A phenylalanine stands out on the helical face of this target, the phage gp6-like head-tail connector protein from an unclassified Microbacterium. Small side chains and leucines lie beside it, bordered by arginines.

Target sequence: MITLADLKAYLDIESTKDDPFIGACAATADALLGAYVGDAVVPEVILERAALEVGAELFIRRATRGANAGQIGTLEGPTFRTARDPLTGVYAMLAPFVGPGVA

Starting minibinder: MSLEEVLNSMPDGYEDYKELGYMLLKVIDKVAKKNPKKGKKLEKYMKEAFEAIMDEDSKKAEEAFTKGAKIIAEELAKQ

In silico complex, binder last:
């Protein structure tokens, strides 16, 4: 489980303006990883790193959306090409523990 | 009122929160399959968190998210 402060430090964010969203990202990352890992035994340090990566991915999606708000219709059109599995970046990290025996 | 209904009721400007909420609905469903009582409790806390976000009460939202995360950890620690 990671905290709001952990994710803020990982993202190098000092302001409190986005605290509600960053907190939601941290909680969602914990939830997604917990559901994925299931009964597998994963070292806590690995879970924490995976949670930071997933939370950062979720946060970056907001930043991308916000940065393109005025251009969303012209840049990407109505498609969500990036709206994919937020765990994509952490599967390799988790594979030794969740791996072929669970797949 | 379900979490899905709360998410659908969120006003314009909360689209990024809605996206997270829909991911959480999938987790709630998985928890409820293993333990319906804890699934309901998880949904309750996630609903409280998103309602608190709409009320601009970030402290309450963080507390509710923490309670939800604890349920997820407890349920997944069971075999």
């Amino acid at each position: 489980m990671i905290t709001l402060a952990d994710l803020k430090a990982y993202l190098d964010i000092e302001s409190t303006k986005d605290d509600p969203f960053i907190g939601a990202c941290a909680a969602t990352a914990d939830a997604l990883l917990g559901a994925y890992v299931g009964d597998a035994v994963v070292p806590e340090v690995i879970l924490e790193r995976a949670a930071l990566e997933v939370g950062a991915e979720l946060f970056i999606r907001r930043a991308t959306r916000g940065a393109n708000a005025g251009q969303i219709g012209t840049l990407e059109g109505p498609t969500f090409r990036t709206a994919r599995d937020p765990l994509t970046g952490v599967y390799a990290m988790l594979a030794p523990f969740v791996g072929p025996g669970v797949a | 009122m379900s979490l899905e209904e709360v998410l659908n009721s969120m006003p314009d400007g909360y689209e990024d929160y809605k996206e997270l909420g829909y991911m959480l609905l999938k987790v709630i469903d998985k928890v409820a399959k293993k333990n319906p009582k804890k699934g309901k409790k998880l949904e309750k806390y996630m609903k409280e968190a998103f309602e608190a976000i709409m009320d601009e009460d970030s402290k309450k939202a963080e507390e509710a998210f923490t309670k939800g995360a604890k349920i997820i950890a407890e349920e997944l620690a069971k075999q």

The 79-residue binder meets this face with helices 2 and 4. All structures here are computed, and every verdict rests on a prediction about the interface, with no affinity measured. Each mutant changes the binder and is compared with the parent, the best design up to that point.

## Mutant 1

What follows from E19->Q with Q79->R? In helix 2, E19 forms salt bridges with the target's R61 and R65, while the terminal Q79 grazes its D39.

The pair is predicted to be tolerated, and the parent stays. Neither new residue holds a steady contact, so the salt bridges appear dispensable in this combination.

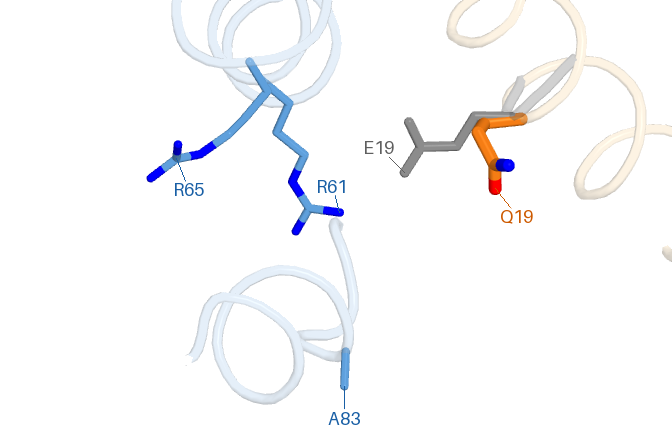
E19->Q near the target's R61 and R65, with the old side chain gray, the new one orange and target residues blue. Throughout, dashed lines are the polar contacts of just the one model drawn; the description keeps to bonds found in a majority of the models.

## Mutant 2

How do K30->Y and L76->G fare? K30 in helix 2 touches the target's A35 and hydrogen-bonds to its backbone, and L76 in helix 4 rests against its G34 and A35.

Predicted binding hardly moves, and neither change is kept. Y30 still touches A35 without the hydrogen bond, and G76 loses steady contact. These peripheral interactions may contribute little.

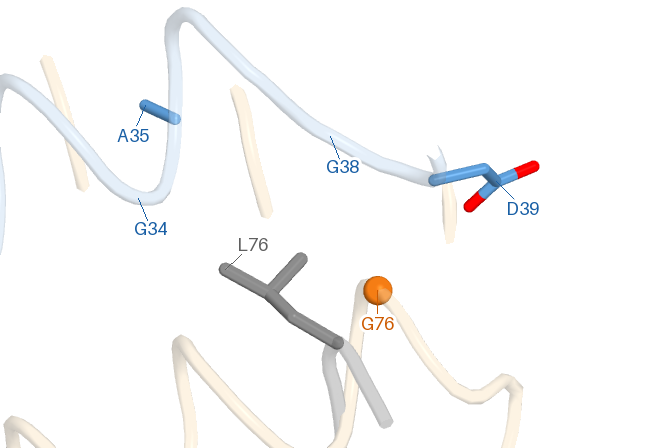
L76->G beside the target's G34, A35, G38 and D39.

## Mutant 3

What happens with D16->T and L20->T, both in helix 2? D16 lies against the target's F21 and forms a salt bridge with its R62. L20 nestles among its F21, A24, C25, T28 and L58.

Together they are predicted to diminish binding sharply, and no reliable binding arrangement emerges. Threonine is shorter and more polar than leucine and lacks aspartate's charge, so either change could be responsible.

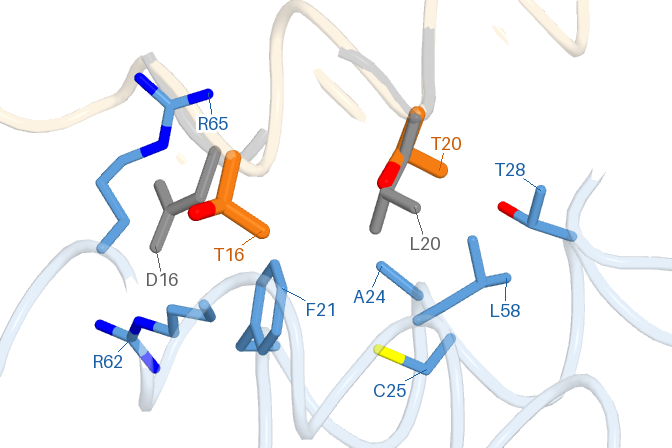
L20->T and D16->T overlaid on the parent's pose, near the target's F21, T28, L58 and R62.

## Mutant 4

What is the effect of L20->Q with K34->Y? L20 fills the pocket between the target's F21 and L58, and the binder's K34 forms a salt bridge with the target's D39.

This mutant is predicted to be severely damaging, and its placement is uncertain. Burying a polar amide in a largely nonpolar pocket is a plausible cause, though the removal of the K34 charge may share the blame.

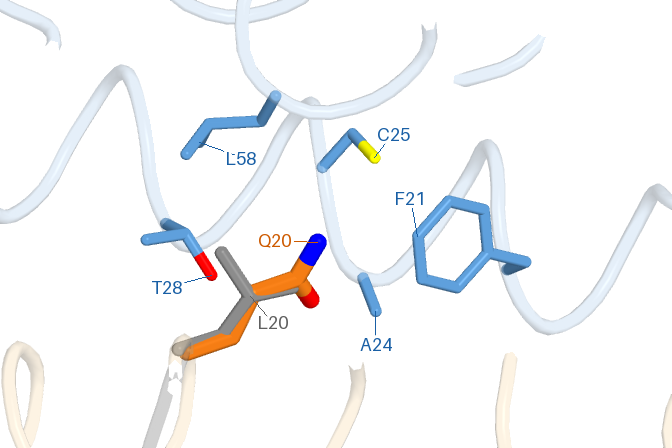
L20->Q among the target's F21, A24, C25, T28 and L58.

## Mutant 5

What does A69->K do? This helix 4 alanine only brushes the target's M1 and D30.

It is predicted to leave binding about the same and is not kept. K69 forms a salt bridge with the target's D30 and a hydrogen bond to its I2 backbone. Such exposed polar contacts may only just repay the cost of displacing water and restraining a flexible lysine.

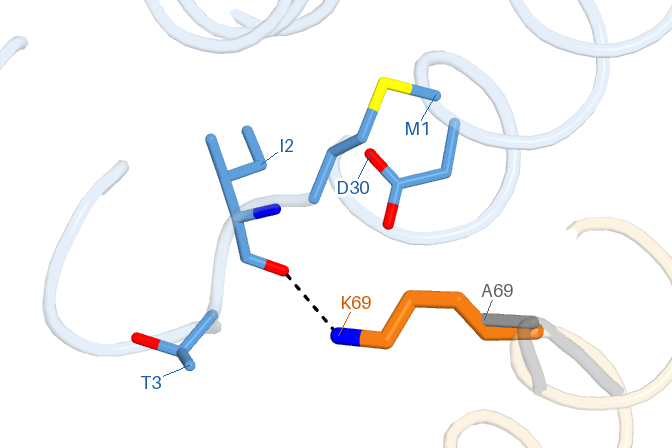
A69->K near the target's M1, I2, T3 and D30.

## Mutant 6

How does M23->F turn out? From helix 2, M23 reaches the target's T28, L32, L58 and P86.

The change is predicted to impair binding greatly, leaving no trustworthy model of the complex. Both residues are hydrophobic, so shape is the likely problem: methionine can bend into a recess that a broad, rigid ring may not fit.

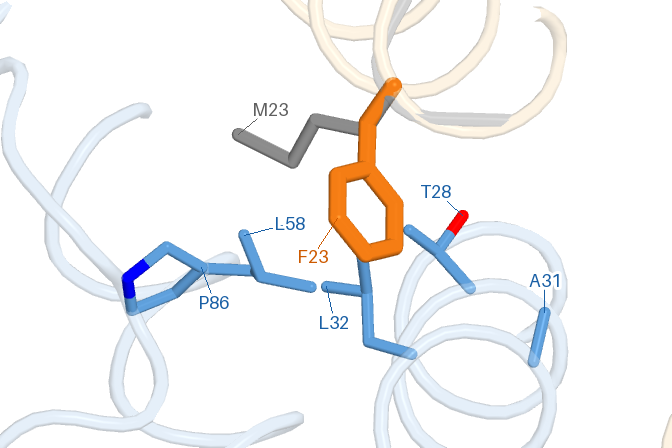
M23->F overlaid on the parent's pose, by the target's T28, L32, L58 and P86.

## Mutant 7

What comes of I72->V? In helix 4, I72 sits against the target's A31.

The prediction is that it is tolerated, with no gain, so isoleucine stays. V72 touches the target's A31 and G34, suggesting that either branched hydrophobic residue can cover this shallow surface.

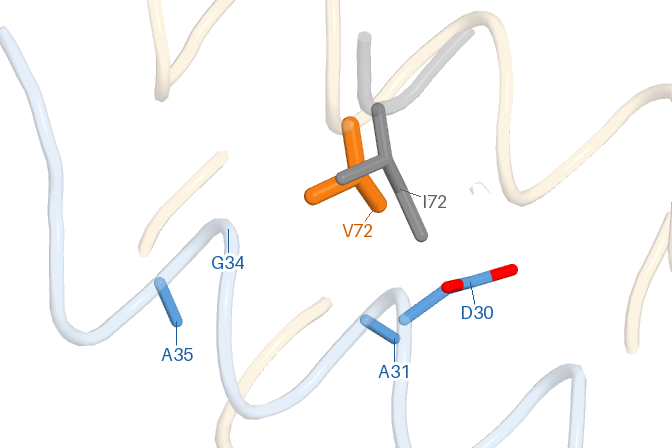
I72->V beside the target's A31 and G34.

## Mutant 8

What results from Y17->L? This helix 2 tyrosine covers the target's P20, F21 and A24 and hydrogen-bonds to the F21 backbone.

Binding is predicted to be essentially unchanged, and the parent stands. L17 only skims F21 and A24. The binder also loses the salt bridge from D16 and the contact of E62 with the target's L4, but its I53 now meets the target's P20, which may partly compensate.

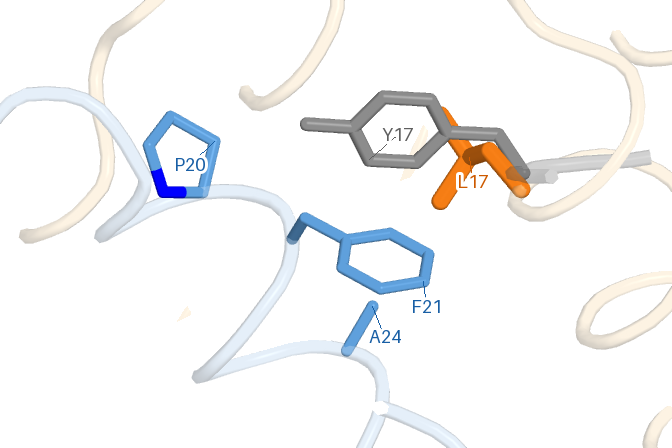
Y17->L next to the target's P20, F21 and A24.

## Mutant 9

How do L20->N and A73->L perform? L20 occupies the pocket beside the target's F21, whereas A73 in helix 4 has no lasting contact.

The combination is predicted to diminish binding. N20 retains only the target's T28, L73 reaches its M1, and the salt bridges to its R62 and R65 disappear. Lost packing at position 20 probably outweighs the new contact, although the changes are not tested separately.

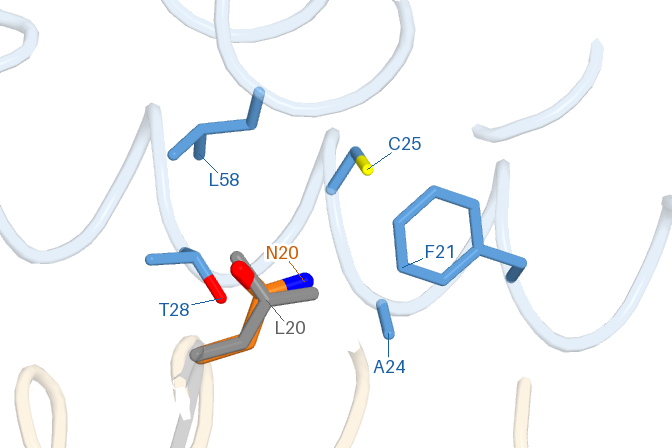
L20->N among the target's F21, A24, C25, T28 and L58.

## Mutant 10

What does E19->R bring about? The glutamate pairs with the target's R61 and R65.

This reversal is predicted to be highly damaging, and the binder finds no dependable position. Repulsion from the target's arginines is the likely reason. Since neutral glutamine is tolerated in mutant 1, adding positive charge seems much costlier than removing negative charge.

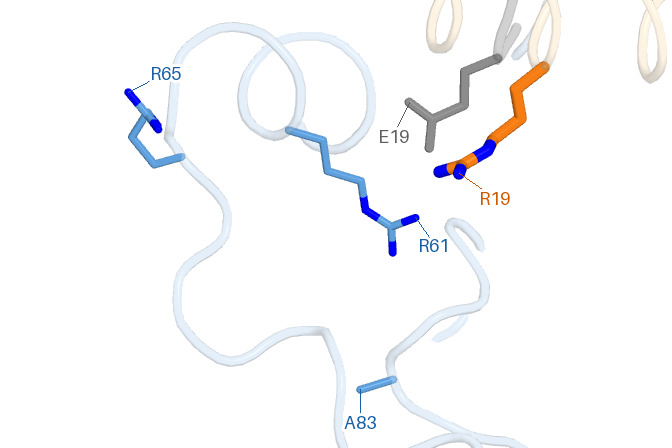
E19->R near the target's R61, R65 and A83.

## Mutant 11

What happens when L42->A accompanies L76->S? L42 in helix 3 makes no steady target contact, and L76 leans on the target's G34 and A35.

The pair is predicted to improve binding, and this mutant becomes the parent. A42 stays off the interface, while S76 lightly touches the target's G34, A35, G38 and D39. The binder's A69 gains contact with the target's A27, but its V27, K30 and F65 each lose some packing. The helices may settle differently, yet the contacts do not explain the gain, and neither change alone can be credited.

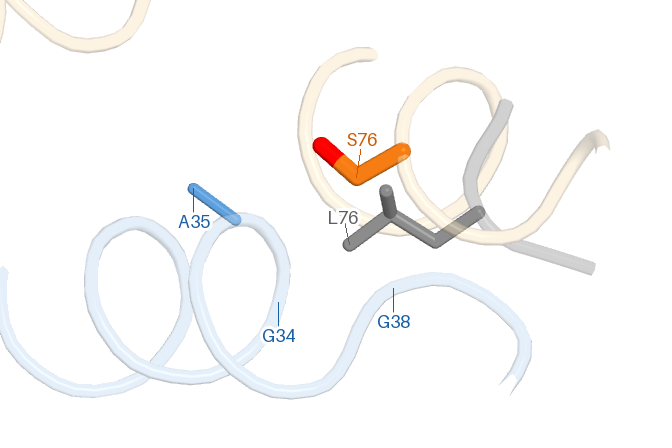
L76->S beside the target's G34, A35 and G38.

## Mutant 12

How does the parent respond to D16->Y with S76->Q? D16 touches the target's F21 and R62, and S76 skims its surface from G34 to D39.

These changes are predicted to impair binding. Y16 spreads across the target's F21, R61, R62 and R65, Q76 meets its G34 and A35, and the binder's E19 regains a salt bridge with R61. The added contacts do not account for the decline. One possibility is that the arginines prefer an acid at position 16.

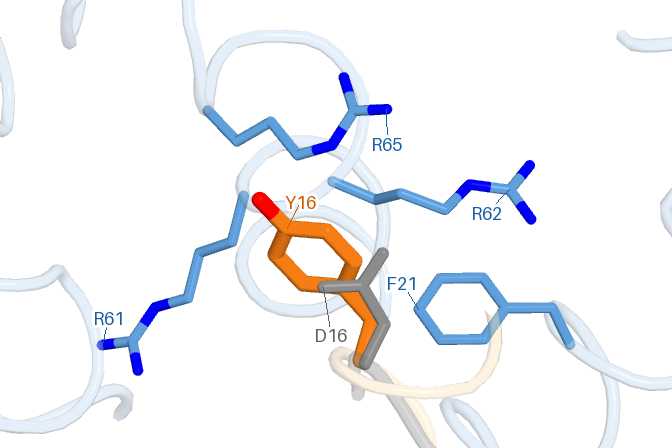
D16->Y near the target's F21, R61, R62 and R65.

## Mutant 13

What is the outcome of E19->Y with L20->M? E19 pairs with the target's R65, and L20 sits in the pocket beside its F21.

Binding is predicted to diminish. M20 keeps leucine's partners, while Y19 touches the target's L58 and hydrogen-bonds to its R61 and R84 backbone. The binder's S58 gains contact with the target's P20, but M23 loses the target's L58. The new side chains may crowd M23, though their effects cannot be separated.

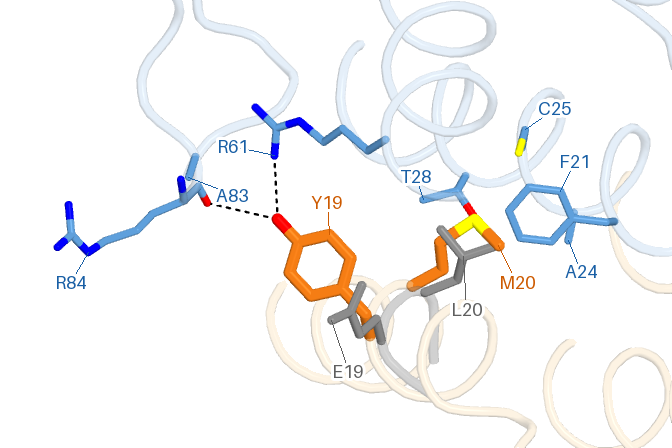
L20->M and E19->Y near the target's F21, T28, R61 and R84.

## Mutant 14

What do L20->F and Q79->E do together? L20 lies between the target's F21 and L58, and Q79 just reaches its D39.

They are predicted to impair binding severely, with no convincing docked structure. The ring may be too bulky for the pocket, and the new glutamate may be repelled by D39.

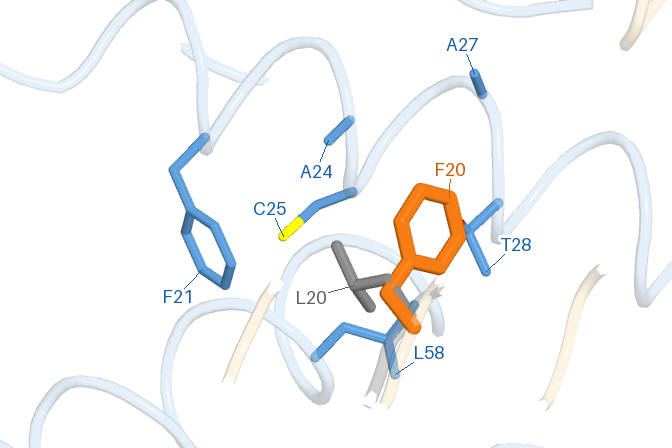
L20->F overlaid on the parent's pose, among the target's F21, C25, T28 and L58.

## Mutant 15

What follows from A73->V? In this parent, A73 faintly touches the target's G34.

The change is predicted to boost binding and is carried into a new parent. V73 rests against the target's M1 and D30. Elsewhere, the binder's V27 recovers its contact with the target's A31, and S76 settles against G34. Valine probably fills a gap at the edge and helps seat both helices.

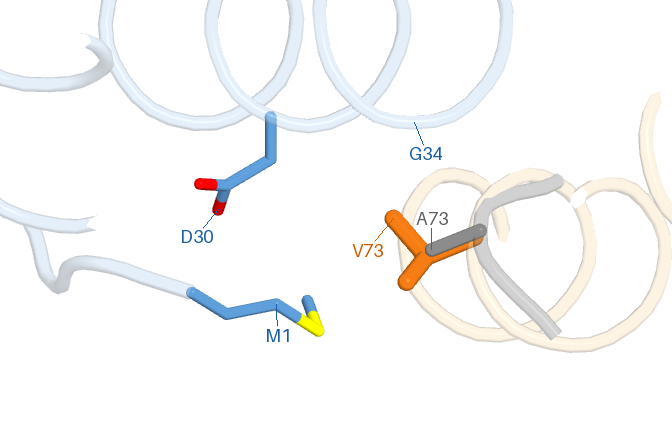
A73->V near the target's M1, D30 and G34.

## Mutant 16

How do E19->D and L20->F fare? E19 forms a salt bridge with the target's R65, and L20 contacts its F21, A24, C25, T28 and L58.

This mutant is predicted to be damaging. Both new residues keep their predecessors' partners, but the binder's M23 loses the target's T28 and L58, and D16 loses its salt bridge to R62. The ring can evidently enter the pocket in this model, perhaps by displacing its neighbours, though the shorter acid may also contribute.

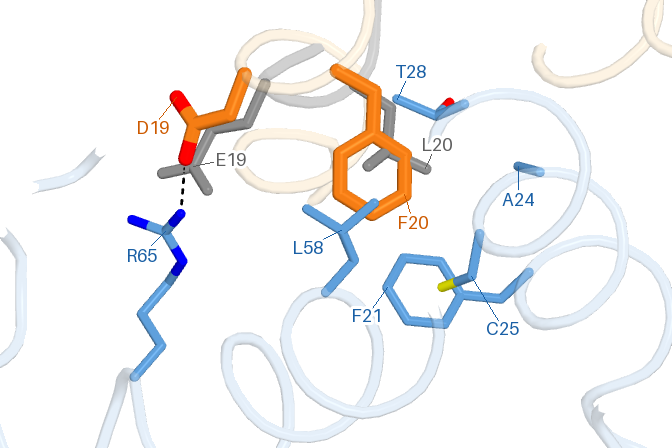
L20->F and E19->D near the target's F21, T28, L58 and R65.

## Mutant 17

What is the effect of Y17->F? Y17 lies over the target's P20, F21 and A24, with a hydrogen bond to the F21 backbone.

The change is predicted to be tolerated without benefit, so tyrosine stays. F17 keeps the packing, while the hydrogen bond and the salt bridge from E19 to the target's R65 are lost. As with leucine here, the hydroxyl appears unnecessary.

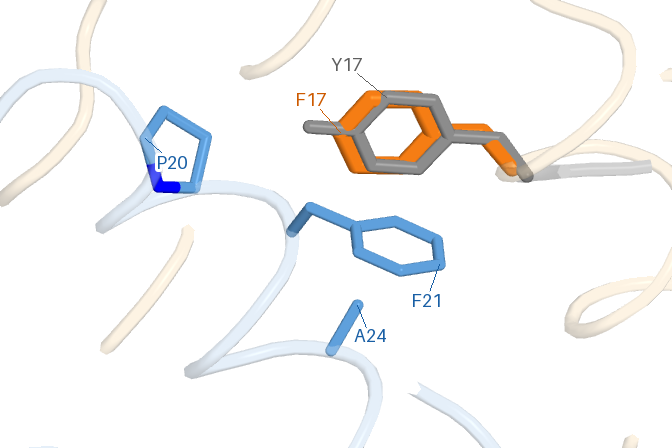
Y17->F next to the target's P20, F21 and A24.

## The resulting design

The best design overall is mutant 15, which carries L42->A, A73->V and L76->S. It is predicted to bind far better than the starting design, with a confidently modelled interface.

Final sequence: MSLEEVLNSMPDGYEDYKELGYMLLKVIDKVAKKNPKKGKKAEKYMKEAFEAIMDEDSKKAEEAFTKGAKIIVEESAKQ

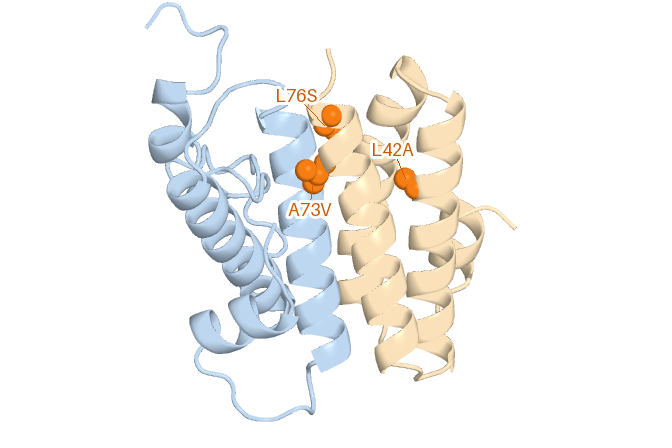
The final complex, with the target pale blue, the binder pale orange and the side chains that differ from the start as orange spheres.

## What this target wants

The predictions favor a hydrophobic core on binder helix 2, with L20 in the pocket beside the target's F21 and flexible M23 reaching its L32, L58 and P86. Phenylalanine at 23 is strongly disfavored. Every mutant that replaces L20, whether with a polar residue, methionine or phenylalanine, is predicted to bind less well, although each also carries another change. The binder's L24, V27 and F65 extend this nonpolar surface but are never varied.

Near the target's arginines, the predictions favor keeping the binder's D16 and E19, with glutamine tolerated at 19 and arginine there to be avoided. Position 17 accepts tyrosine, phenylalanine or leucine.

On helix 4, they favor modest side chains: isoleucine or valine at 72, valine at 73 against the target's M1 and D30, and serine at 76 in combination with alanine at 42. Extra polar contacts at the rim bring no predicted gain by themselves, and bulk that disturbs the packing of L20 and M23 is best avoided.